Student: The target is the putative auto-transporter adhesin head GIN domain-containing protein from Flavobacteriaceae.

Target sequence: MIKKLPLLLLIIFFSCKAQDKIKGSRNVKTEQYNLTTFHSIQIKGEFEVGILKGNRPMVEIEADDNLHDLIQTEVIDGVLHIKPIKELSRAKKQELTITFSDTLKSIVIAGKVELESLQDLYFGDFQLETRKDAKAFITFTAKKFNLIQNDDAESKLNVTAGEVHYQLNQNSKVEALVNSPIFNVDIYEKASARIDGEIQDFTIRADQSSNFDGENLTSVKANILAQGNSEVKVNATDSIEVRANGKSEIEVFNNPSIKLIEFKDEAVIAKKEFSKGLFK

Starting minibinder: MLRLILYYVDDENGRFKLARAKRADTGEELTAEEVLDLIDSVDDDDDEVEIEFRNEDDDDDDSASRLYFHGKESKETAKNLIRSLAGER

Predicted complex (target, then binder):
């Protein structure tokens, strides 16, 4: 009786434990898949991803051998979709190398996806969207670039473009070098950004508890809306136009003319000297 | 530190316009020209200007937005802001 009862309990226990996730074999194999042409990529799950441009569209998957059949890879209406069929755990490797042949218009990454460029990339109109715990490390030139960053996503970008827009939400974080005539930022909630580079026309809307550090982002002209408890560091050579309310704080670097369009509640503006200028 | 209080009004176009100014520590009413002279007179060793903004037309407005200029290189920027608010260029 006692030996049969412990055996029955162990069987039940093991059955319940095996139900939700597939464990990696820890025997890594590499597989290559030729793809039809795509102009967009969507990746969900937990992957380390490298992208490059080449002559033939393909994906190389380096993963535990039992996981290859559980990683769905499909091109549907010009969109490359990559996701696990089931939840995967304890993989030794889940690495993707994606070669695209046509110019990409869009990349969406969600979950524990780390995306990196394996070369300097060139795009027309390009959008990057990051969600959940995704991370992106990309260097590229584009005609227009749009970043949408949500949840806890993080990025480190080197961008040269004709026009750039960042939409930063929730608890997301970006560090970037941006060189563009036109740069627009919408930053909300608890999102944070540290941006270096050179701009002509800079526009920012900041609200809630967001933090934008543009001390080393030199613009010719800046247009600032700061609300809530947001914090904005701006560097402009010619002029800034300011709308500020709530308990927002703006630090002004360089010596622009300052035009106050709205300046109310408990908002603060401080014109500061560069922290490094006196000793360099 | 020089502390100023600037009273503003909103014109028909929603523009910030200086109505009057005073020195915070003394309560002395100041012309725009006197404000400019005071900004010029700030000692190099104590080179901060604080400007508190208040709405002239709102008797119960307790808004206390504040503008700080630090360093002697900021004096001309501060004076240009005052000129712009007063309608001078």
């Amino acid at each position: 009786m006692i030996k049969k009862l412990p055996l029955l309990l162990l069987i039940i226990f093991f059955s319940c434990k095996a139900q939700d996730k597939i464990k990696g074999s820890r025997n890594v194999k590499t597989e290559q898949y030729n793809l039809t042409t795509f102009h967009s990529i969507q990746i969900k799950g937990e992957f380390e991803v490298g992208i490059l441009k080449g002559n033939r569209p393909m994906v190389e998957i380096e993963a535990d051998d039992n996981l290859h059949d559980l990683i769905q890879t499909e091109v549907i209406d010009g969109v490359l979709h990559i996701k696990p069929i089931k939840e995967l755990s304890r993989a030794k490797k889940q690495e993707l190398t994606i070669t695209f042949s046509d110019t990409l218009k869009s990349i969406v990454i969600a979950g524990k996806v780390e995306l990196e460029s394996l070369q300097d990339l060139y795009f027309g109109d390009f959008q990057l969207e990051t969600r959940k715990d995704a991370k992106a490390f990309i260097t590229f030139t584009a005609k227009k670039f749009n970043l949408i960053q949500n949840d806890d996503a993080e990025s480190k970008l080197n961008v040269t473009a004709g026009e750039v827009h960042y939409q930063l939400n929730q608890n997301s974080k970006v560090e970037a070098l941006v060189n563009s005539p036109i740069f627009n930022v919408d930053i909300y909630e608890k999102a944070s950004a540290r941006i270096d580079g050179e701009i002509q026309d800079f526009t920012i809307r900041a609200d809630q508890s967001s933090n934008f550090d543009g001390e080393n982002l030199t613009s010719v002209k800046a247009n600032i809306l700061a609300q809530g408890n947001s914090e904005v560091k701006v560097n402009a050579t010619d002029s800034i136009e300011v709308r500020a309310n709530g308990k927002s704080e703006i630090e002004v670097f360089n010596n622009p003319s300052i035009k106050l369009i709205e300046f109310k509640d408990e908002a603060v503006i401080a014109k500061k000297e560069f922290s490094k200028g006196l000793f360099k | 530190m020089l502390r100023l209080i600037l009273y503003y009004v909103d014109d028909e176009n929603g523009r910030f316009k200086l109505a009057r100014a005073k020195r915070a520590d003394t309560g002395e009413e100041l012309t725009a020209e006197e404000v400019l002279d005071l900004i010029d007179s700030v000692d190099d060793d104590d080179d901060e200007v604080e400007i508190e903004f208040r709405n002239e037309d709102d008797d119960d407005d307790d808004s206390a937005s504040r503008l700080y200029f630090h360093g002697k290189e900021s004096k001309e920027t501060a004076k240009n802001l005052i000129r712009s608010l007063a309608g001078e260029r």

Tutor: Every structure and change in binding discussed here is computed rather than measured.

Student: What happens with the binder mutations R66L and H70R?

Tutor: Predicted affinity falls steeply, and the starting design remains the template. R66, on the binder's fourth strand, forms backbone hydrogen bonds with the target's A267 and I269, and H70, in the following loop, does so with the target's K271. Either replacement could in principle keep such bonds, so these contacts don't explain why the variant cannot be placed reliably.

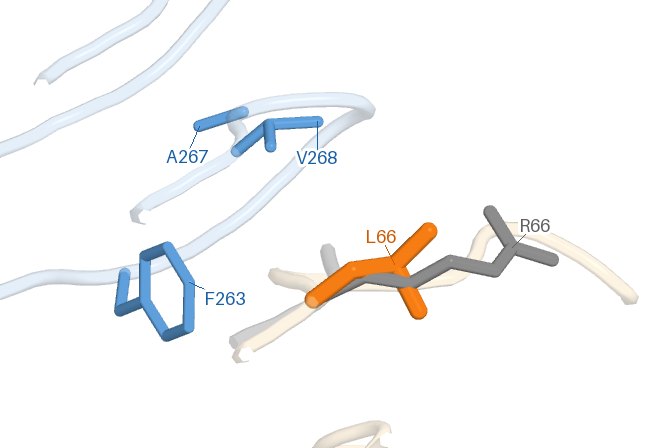
R66L near the target's F263, A267 and V268, overlaid on the template's pose, with the old side chain gray, the new one orange and the target blue. In every panel, a dashed line is a polar contact in that particular model; the description keeps to bonds found in a majority of the models.

Student: How about L67V, F69P and L81E?

Tutor: The modelled interface deteriorates badly, leaving no dependable pose. On the fourth strand, L67 rests against the target's F263 and I269, and F69 against its I258 and K271; L81, on the second helix, covers the target's L260. Valine shortens the reach, proline disrupts strands, and glutamate brings charge to a hydrophobic patch. Any of these could contribute.

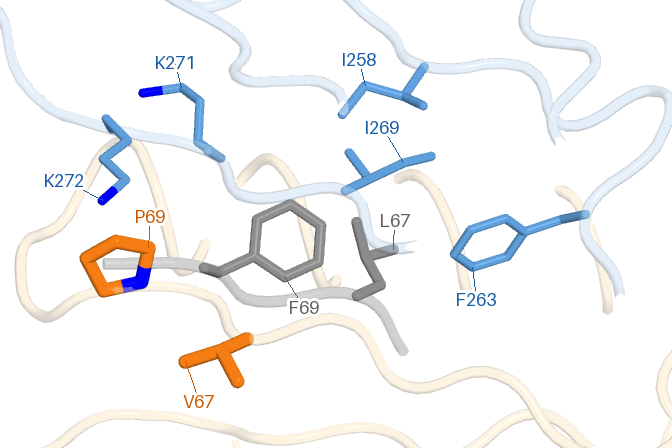
L67V and F69P, overlaid on the template's pose, with the target's I258, F263, I269 and K271.

Student: What do Y7F, E52Q and K72E do?

Tutor: Predicted affinity rises, and this variant becomes the template. Positions 7 and 52, on the first and third strands, have no lasting contact with the target before or after. K72, on the second helix, only grazes the target's E273, and glutamate loses even that. The contacts don't account for the gain.

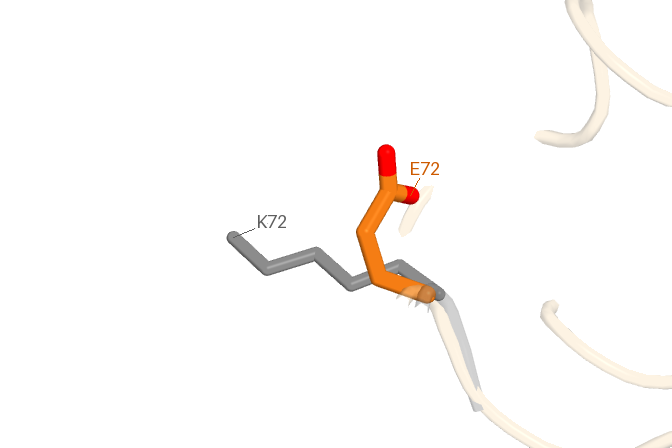
K72E, with no target residue near enough to be drawn.

Student: And G71A with E73K?

Tutor: That pair is computed to be strongly unfavorable, with no trustworthy placement. G71, in the loop before the second helix, brushes the target's E273, and the binder's E73 lies near that same acid. Lysine might be expected to relieve the repulsion, but any benefit is hidden. Perhaps the loop needs glycine's flexibility, or the helix its glutamate.

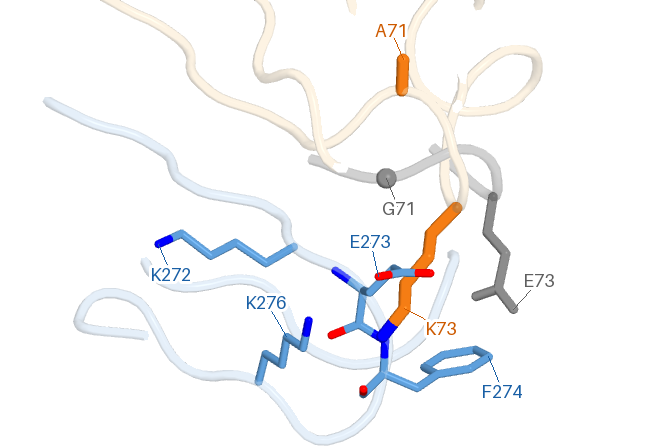
E73K and G71A, overlaid on the template's pose, beside the target's K272, E273 and F274.

Student: What comes of A64R, Y68F and E73M?

Tutor: The variant is far inferior by the score, and its pose is uncertain. Loop residue A64 bonds through its backbone to the target's D265. Y68, on the fourth strand, pairs with the target's I269 and K271 and lies against V268 and A270. Phenylalanine keeps the ring and methionine removes the like charge near E273, so the old contacts offer no clear culprit.

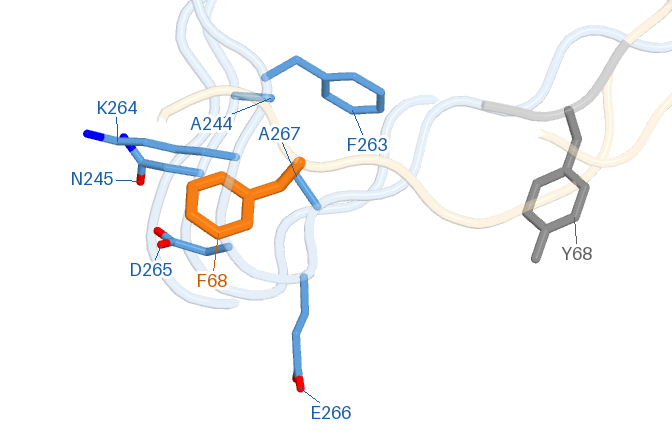
Y68F, overlaid on the template's pose, with target residues including A244, N245 and F263 to A267.

Student: How do R15Y, S63K and H70E fare?

Tutor: The modelled interface improves, and all three enter the template. R15, on the second strand, sat near the target's likewise positive K259; tyrosine removes that repulsion and leans against the lysine. Loop position 63 shifts from the target's D265 to E266, where lysine suits the acidic surroundings. E70 keeps the backbone bonds to K271 and E273 and adds contact with K272. Nearby, the binder's F16 trades F263 for I261. Better charge matching is a plausible reason, though no mutation is isolated.

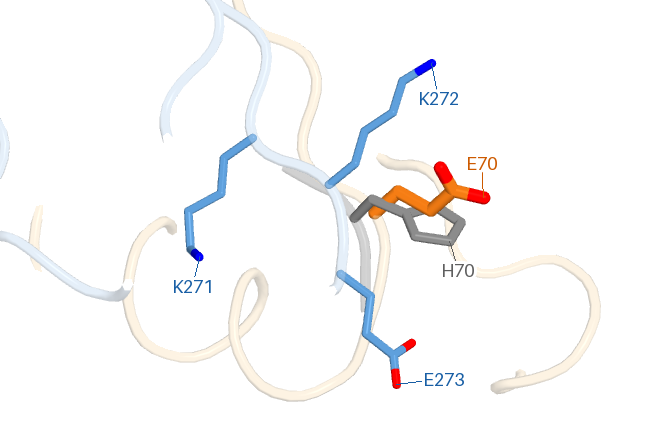
H70E beside the target's K271, K272 and E273.

Student: What about F69L and E73A?

Tutor: Predicted affinity falls sharply, and no convincing complex emerges. In this template E73 hydrogen-bonds to the target's N255, which alanine's side chain cannot do. Leucine stays hydrophobic but may cover the target's I258 and K271 less well than the ring of F69.

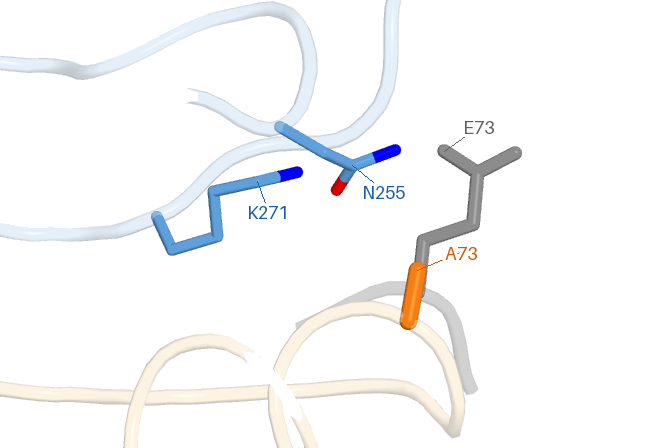
E73A with the target's N255 and K271.

Student: Suppose the mutations are L38A, S65A and S74R?

Tutor: Together they are computed to be highly unfavorable, and the pose becomes unreliable. L38, on the first helix, is away from the interface. Loop residue S65 donates a hydrogen bond to the backbone of the target's F263, which alanine gives up. S74, on the second helix, bonds to the backbone of the target's K271; arginine there could be too bulky and would bring positive charge beside a lysine.

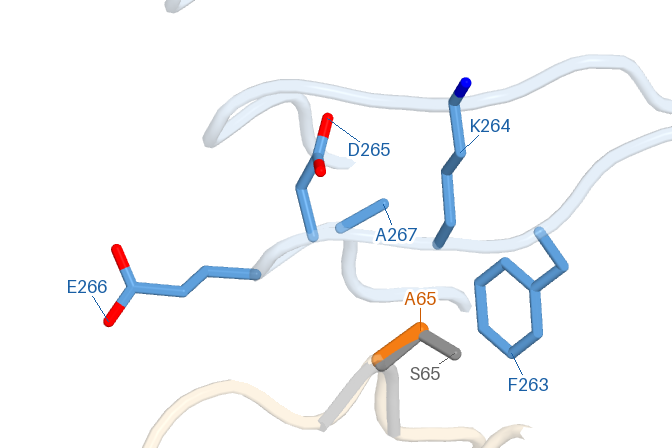
S65A against the target's F263 to A267.

Student: What follows from F69H, E70I and E73D?

Tutor: The modelled interface deteriorates severely, with no credible placement. Histidine puts a polar ring by the target's I258, isoleucine removes the acid beside its K272, and aspartate may be too short to reach its N255. Every variant so far that alters F69 or E73 has fared badly, though always with other mutations present.

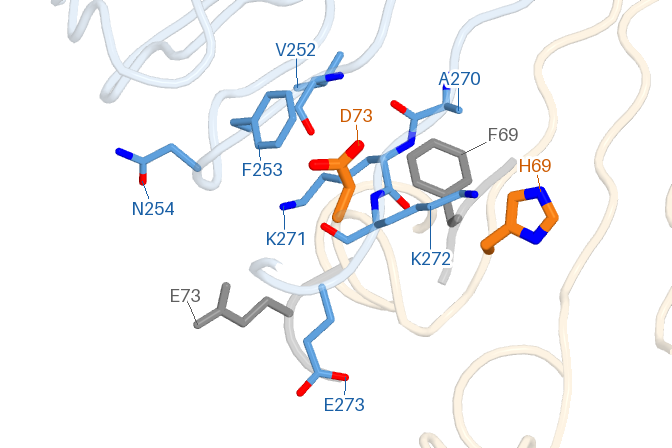
E73D and F69H, overlaid on the template's pose, with target residues including N254 and A270 to E273.

Student: And Y15F, D47P and E72F?

Tutor: This variant is inferior by the score. Y15 lay against the target's K259, whereas phenylalanine merely skims I261, suggesting that the hydroxyl helps position the ring. Loop position 47 stays clear of the target, and position 72 still just brushes E273. The binder's E70 gains a salt bridge to K272 but loses its backbone bond to E273, and S74 sits less closely against K271.

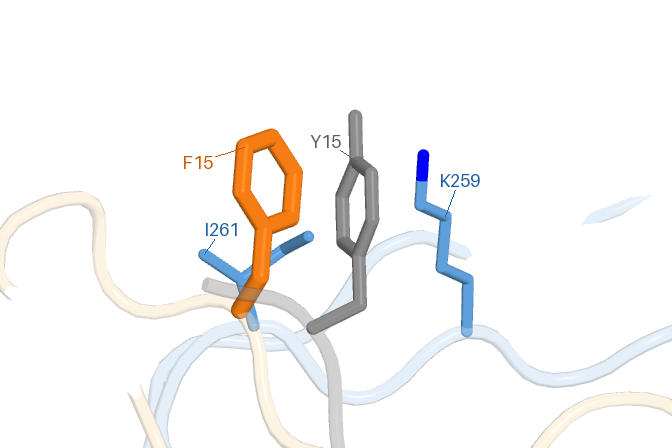
Y15F with the target's K259 and I261.

Student: What is the effect of S65A with E70R?

Tutor: Predicted affinity rises, making this the template. A65 loses serine's hydrogen bond but still nestles against the target's F263, K264 and A267 and keeps its backbone bond to D265. R70 gives up the bonds to K271 and E273 and hardly reaches the target, and the fourth strand sheds some hydrophobic contact. Meanwhile, the binder's Y15 gains a hydrogen bond to the target's E241, and F16 a backbone bond to L260, which may outweigh those losses. Both A65 and R70 appeared in earlier losing variants, so their partners or background probably caused those results.

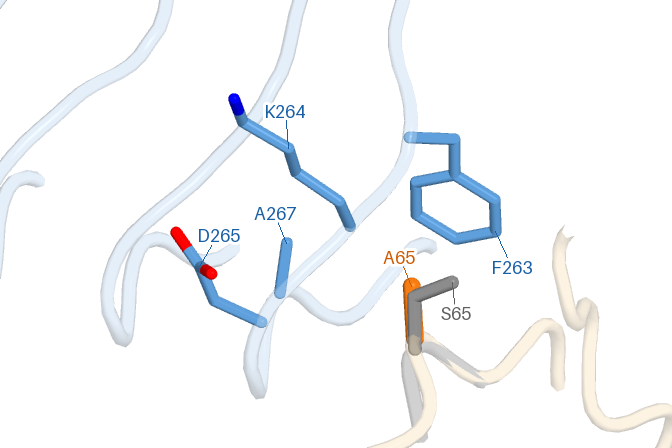
S65A with the target's F263, K264, D265 and A267.

Student: How does the combination L38A, A64V and R70E do?

Tutor: It is computed to be unfavorable. Position 38 remains out of contact, V64 keeps the backbone bond to the target's D265, and E70 recovers those to K271 and E273. However, the binder's Y15 lets go of E241, F16 loses its bond to L260, and D47 comes near the like-charged E273. Restoring bonds at position 70 apparently does not compensate.

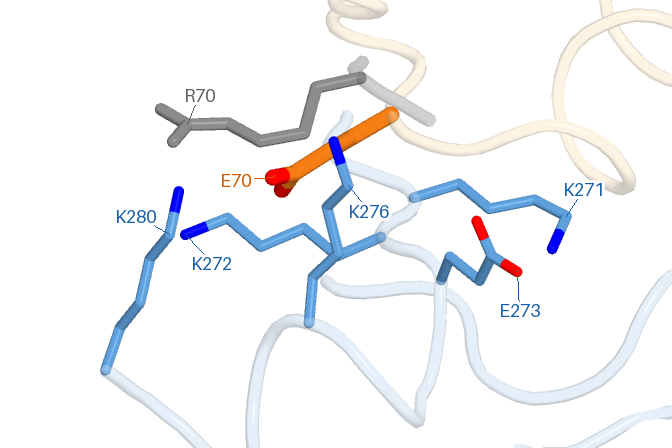
R70E with the target's K271, K272, E273, K276 and K280.

Student: What about D10H, R70E and L81Y?

Tutor: Predicted affinity falls. H10, on the first strand, gains a hydrogen bond to the backbone of the target's I261, and E70 forms a backbone bond to K271 and a salt bridge with K272. But where L81 touched both I258 and L260, tyrosine touches only I258. The binder's S74 and T77 also lose hydrogen bonds to K271 and N255, so the larger ring may unseat the second helix.

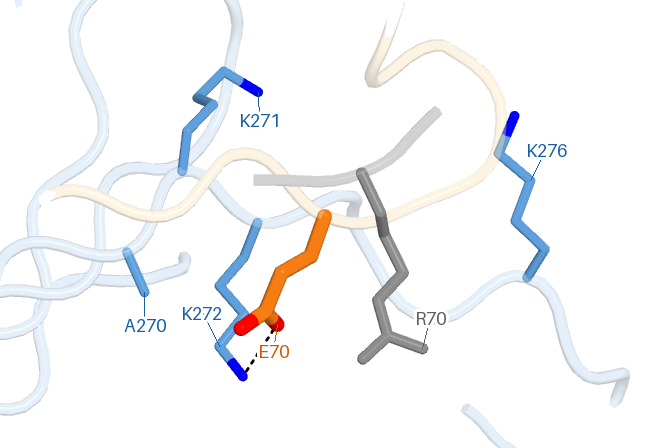
R70E with the target's A270, K271, K272 and K276.

Student: And A64V, Y68I and R89N?

Tutor: The modelled interface deteriorates. V64 and I68 preserve their backbone bonds, although position 68 exchanges the target's V268 for A270. The terminal position 89 stays uninvolved. Again the binder's Y15 and F16 lose their bonds to E241 and L260. Both variants containing A64V show this, hinting that branching there shifts the binder, without proving it.

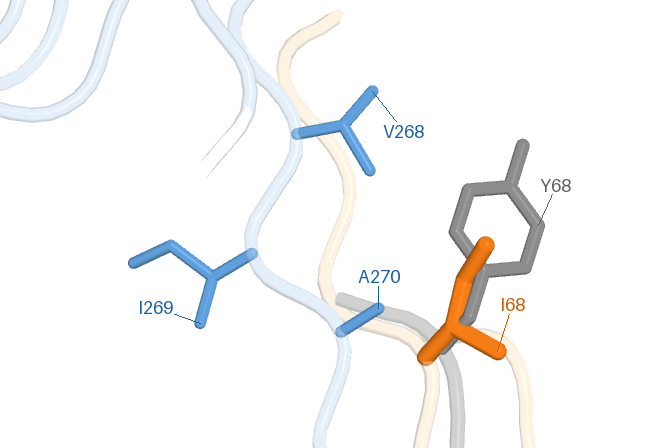
Y68I with the target's V268, I269 and A270.

Student: What happens with A64D and S74I?

Tutor: The result is much inferior by the score, and the binder has no reliable position. Aspartate puts negative charge beside the target's D265. Isoleucine removes the hydroxyl at position 74, which hydrogen-bonded to the target's K271 and E273. Along with the S74R variant, this suggests a need for something small and polar there.

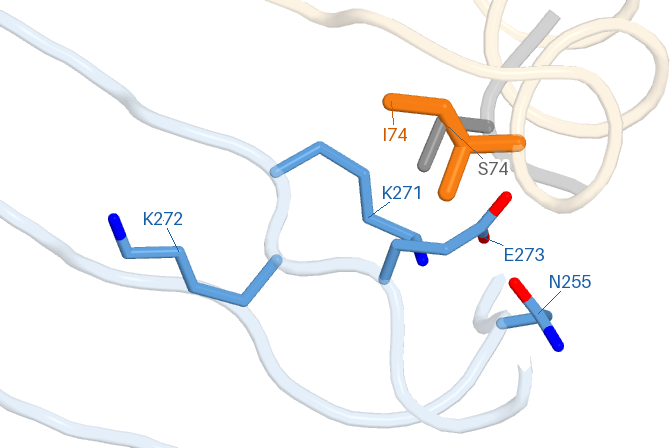
S74I, overlaid on the template's pose, with the target's N255, K271, K272 and E273.

Student: How about D46E, A65P and L81V?

Tutor: Predicted affinity falls a long way. Loop position 46 stays off the interface. P65 still touches the target's F263, K264 and A267, but proline has no backbone NH to donate, and the bond to D265 disappears. The shorter V81 keeps I258 but misses L260. The binder's Y15 and F16 also lose their bonds to E241 and L260.

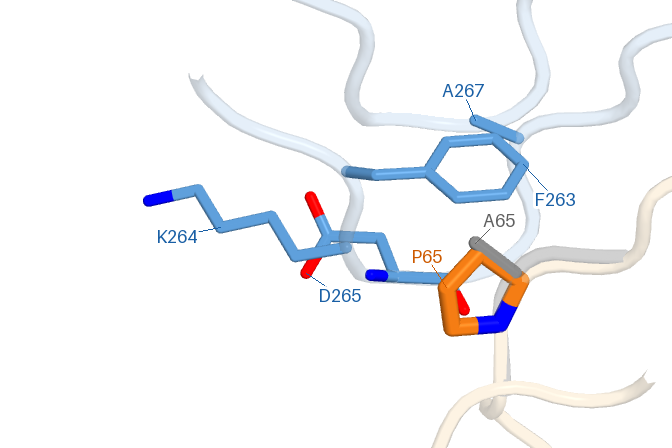
A65P with the target's F263, K264, D265 and A267.

Student: Which design is best overall?

Tutor: The template that emerged from S65A and E70R. Relative to the start it carries Y7F, R15Y, E52Q, S63K, S65A, H70R and K72E. It is far superior by the score, and its interface is predicted with confidence.

Final sequence: MLRLILFYVDDENGYFKLARAKRADTGEELTAEEVLDLIDSVDDDDDEVEIQFRNEDDDDDDKAARLYFRGEESKETAKNLIRSLAGER

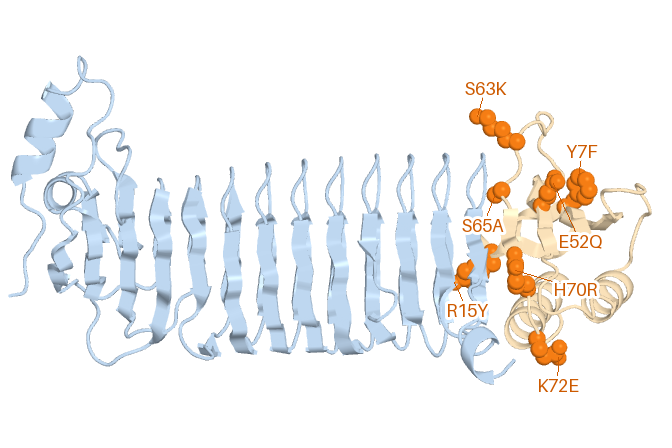
The whole final complex, with the target pale blue, the binder pale orange and side chains that differ from the start as orange spheres.

Student: So what does this target want from a binder?

Tutor: The predictions favor a strand that pairs with the target's backbone, using binder positions 64 to 68 against D265, A267, I269 and K271. Hydrophobic side chains at F16, F53, L67 and L81 cover the target's I258, L260, F263 and I269, while the rings of Y68 and F69 meet V268 and K271. Tyrosine at 15 lies along K259 and bonds to E241, lysine at 63 suits the acidic D265 and E266, and small residues fit at 64 and 65. On the second helix, polar E73, S74 and T77 hydrogen-bond to the target's S275, K271, E273 and N255.

The predictions disfavor proline in the pairing segment, bulk at 74, and replacing F69, E73 or L81, although each of these lessons comes from mutations made in combination. They also caution against choosing a residue for one attractive contact: variants that gain a salt bridge at 70 can still lose overall.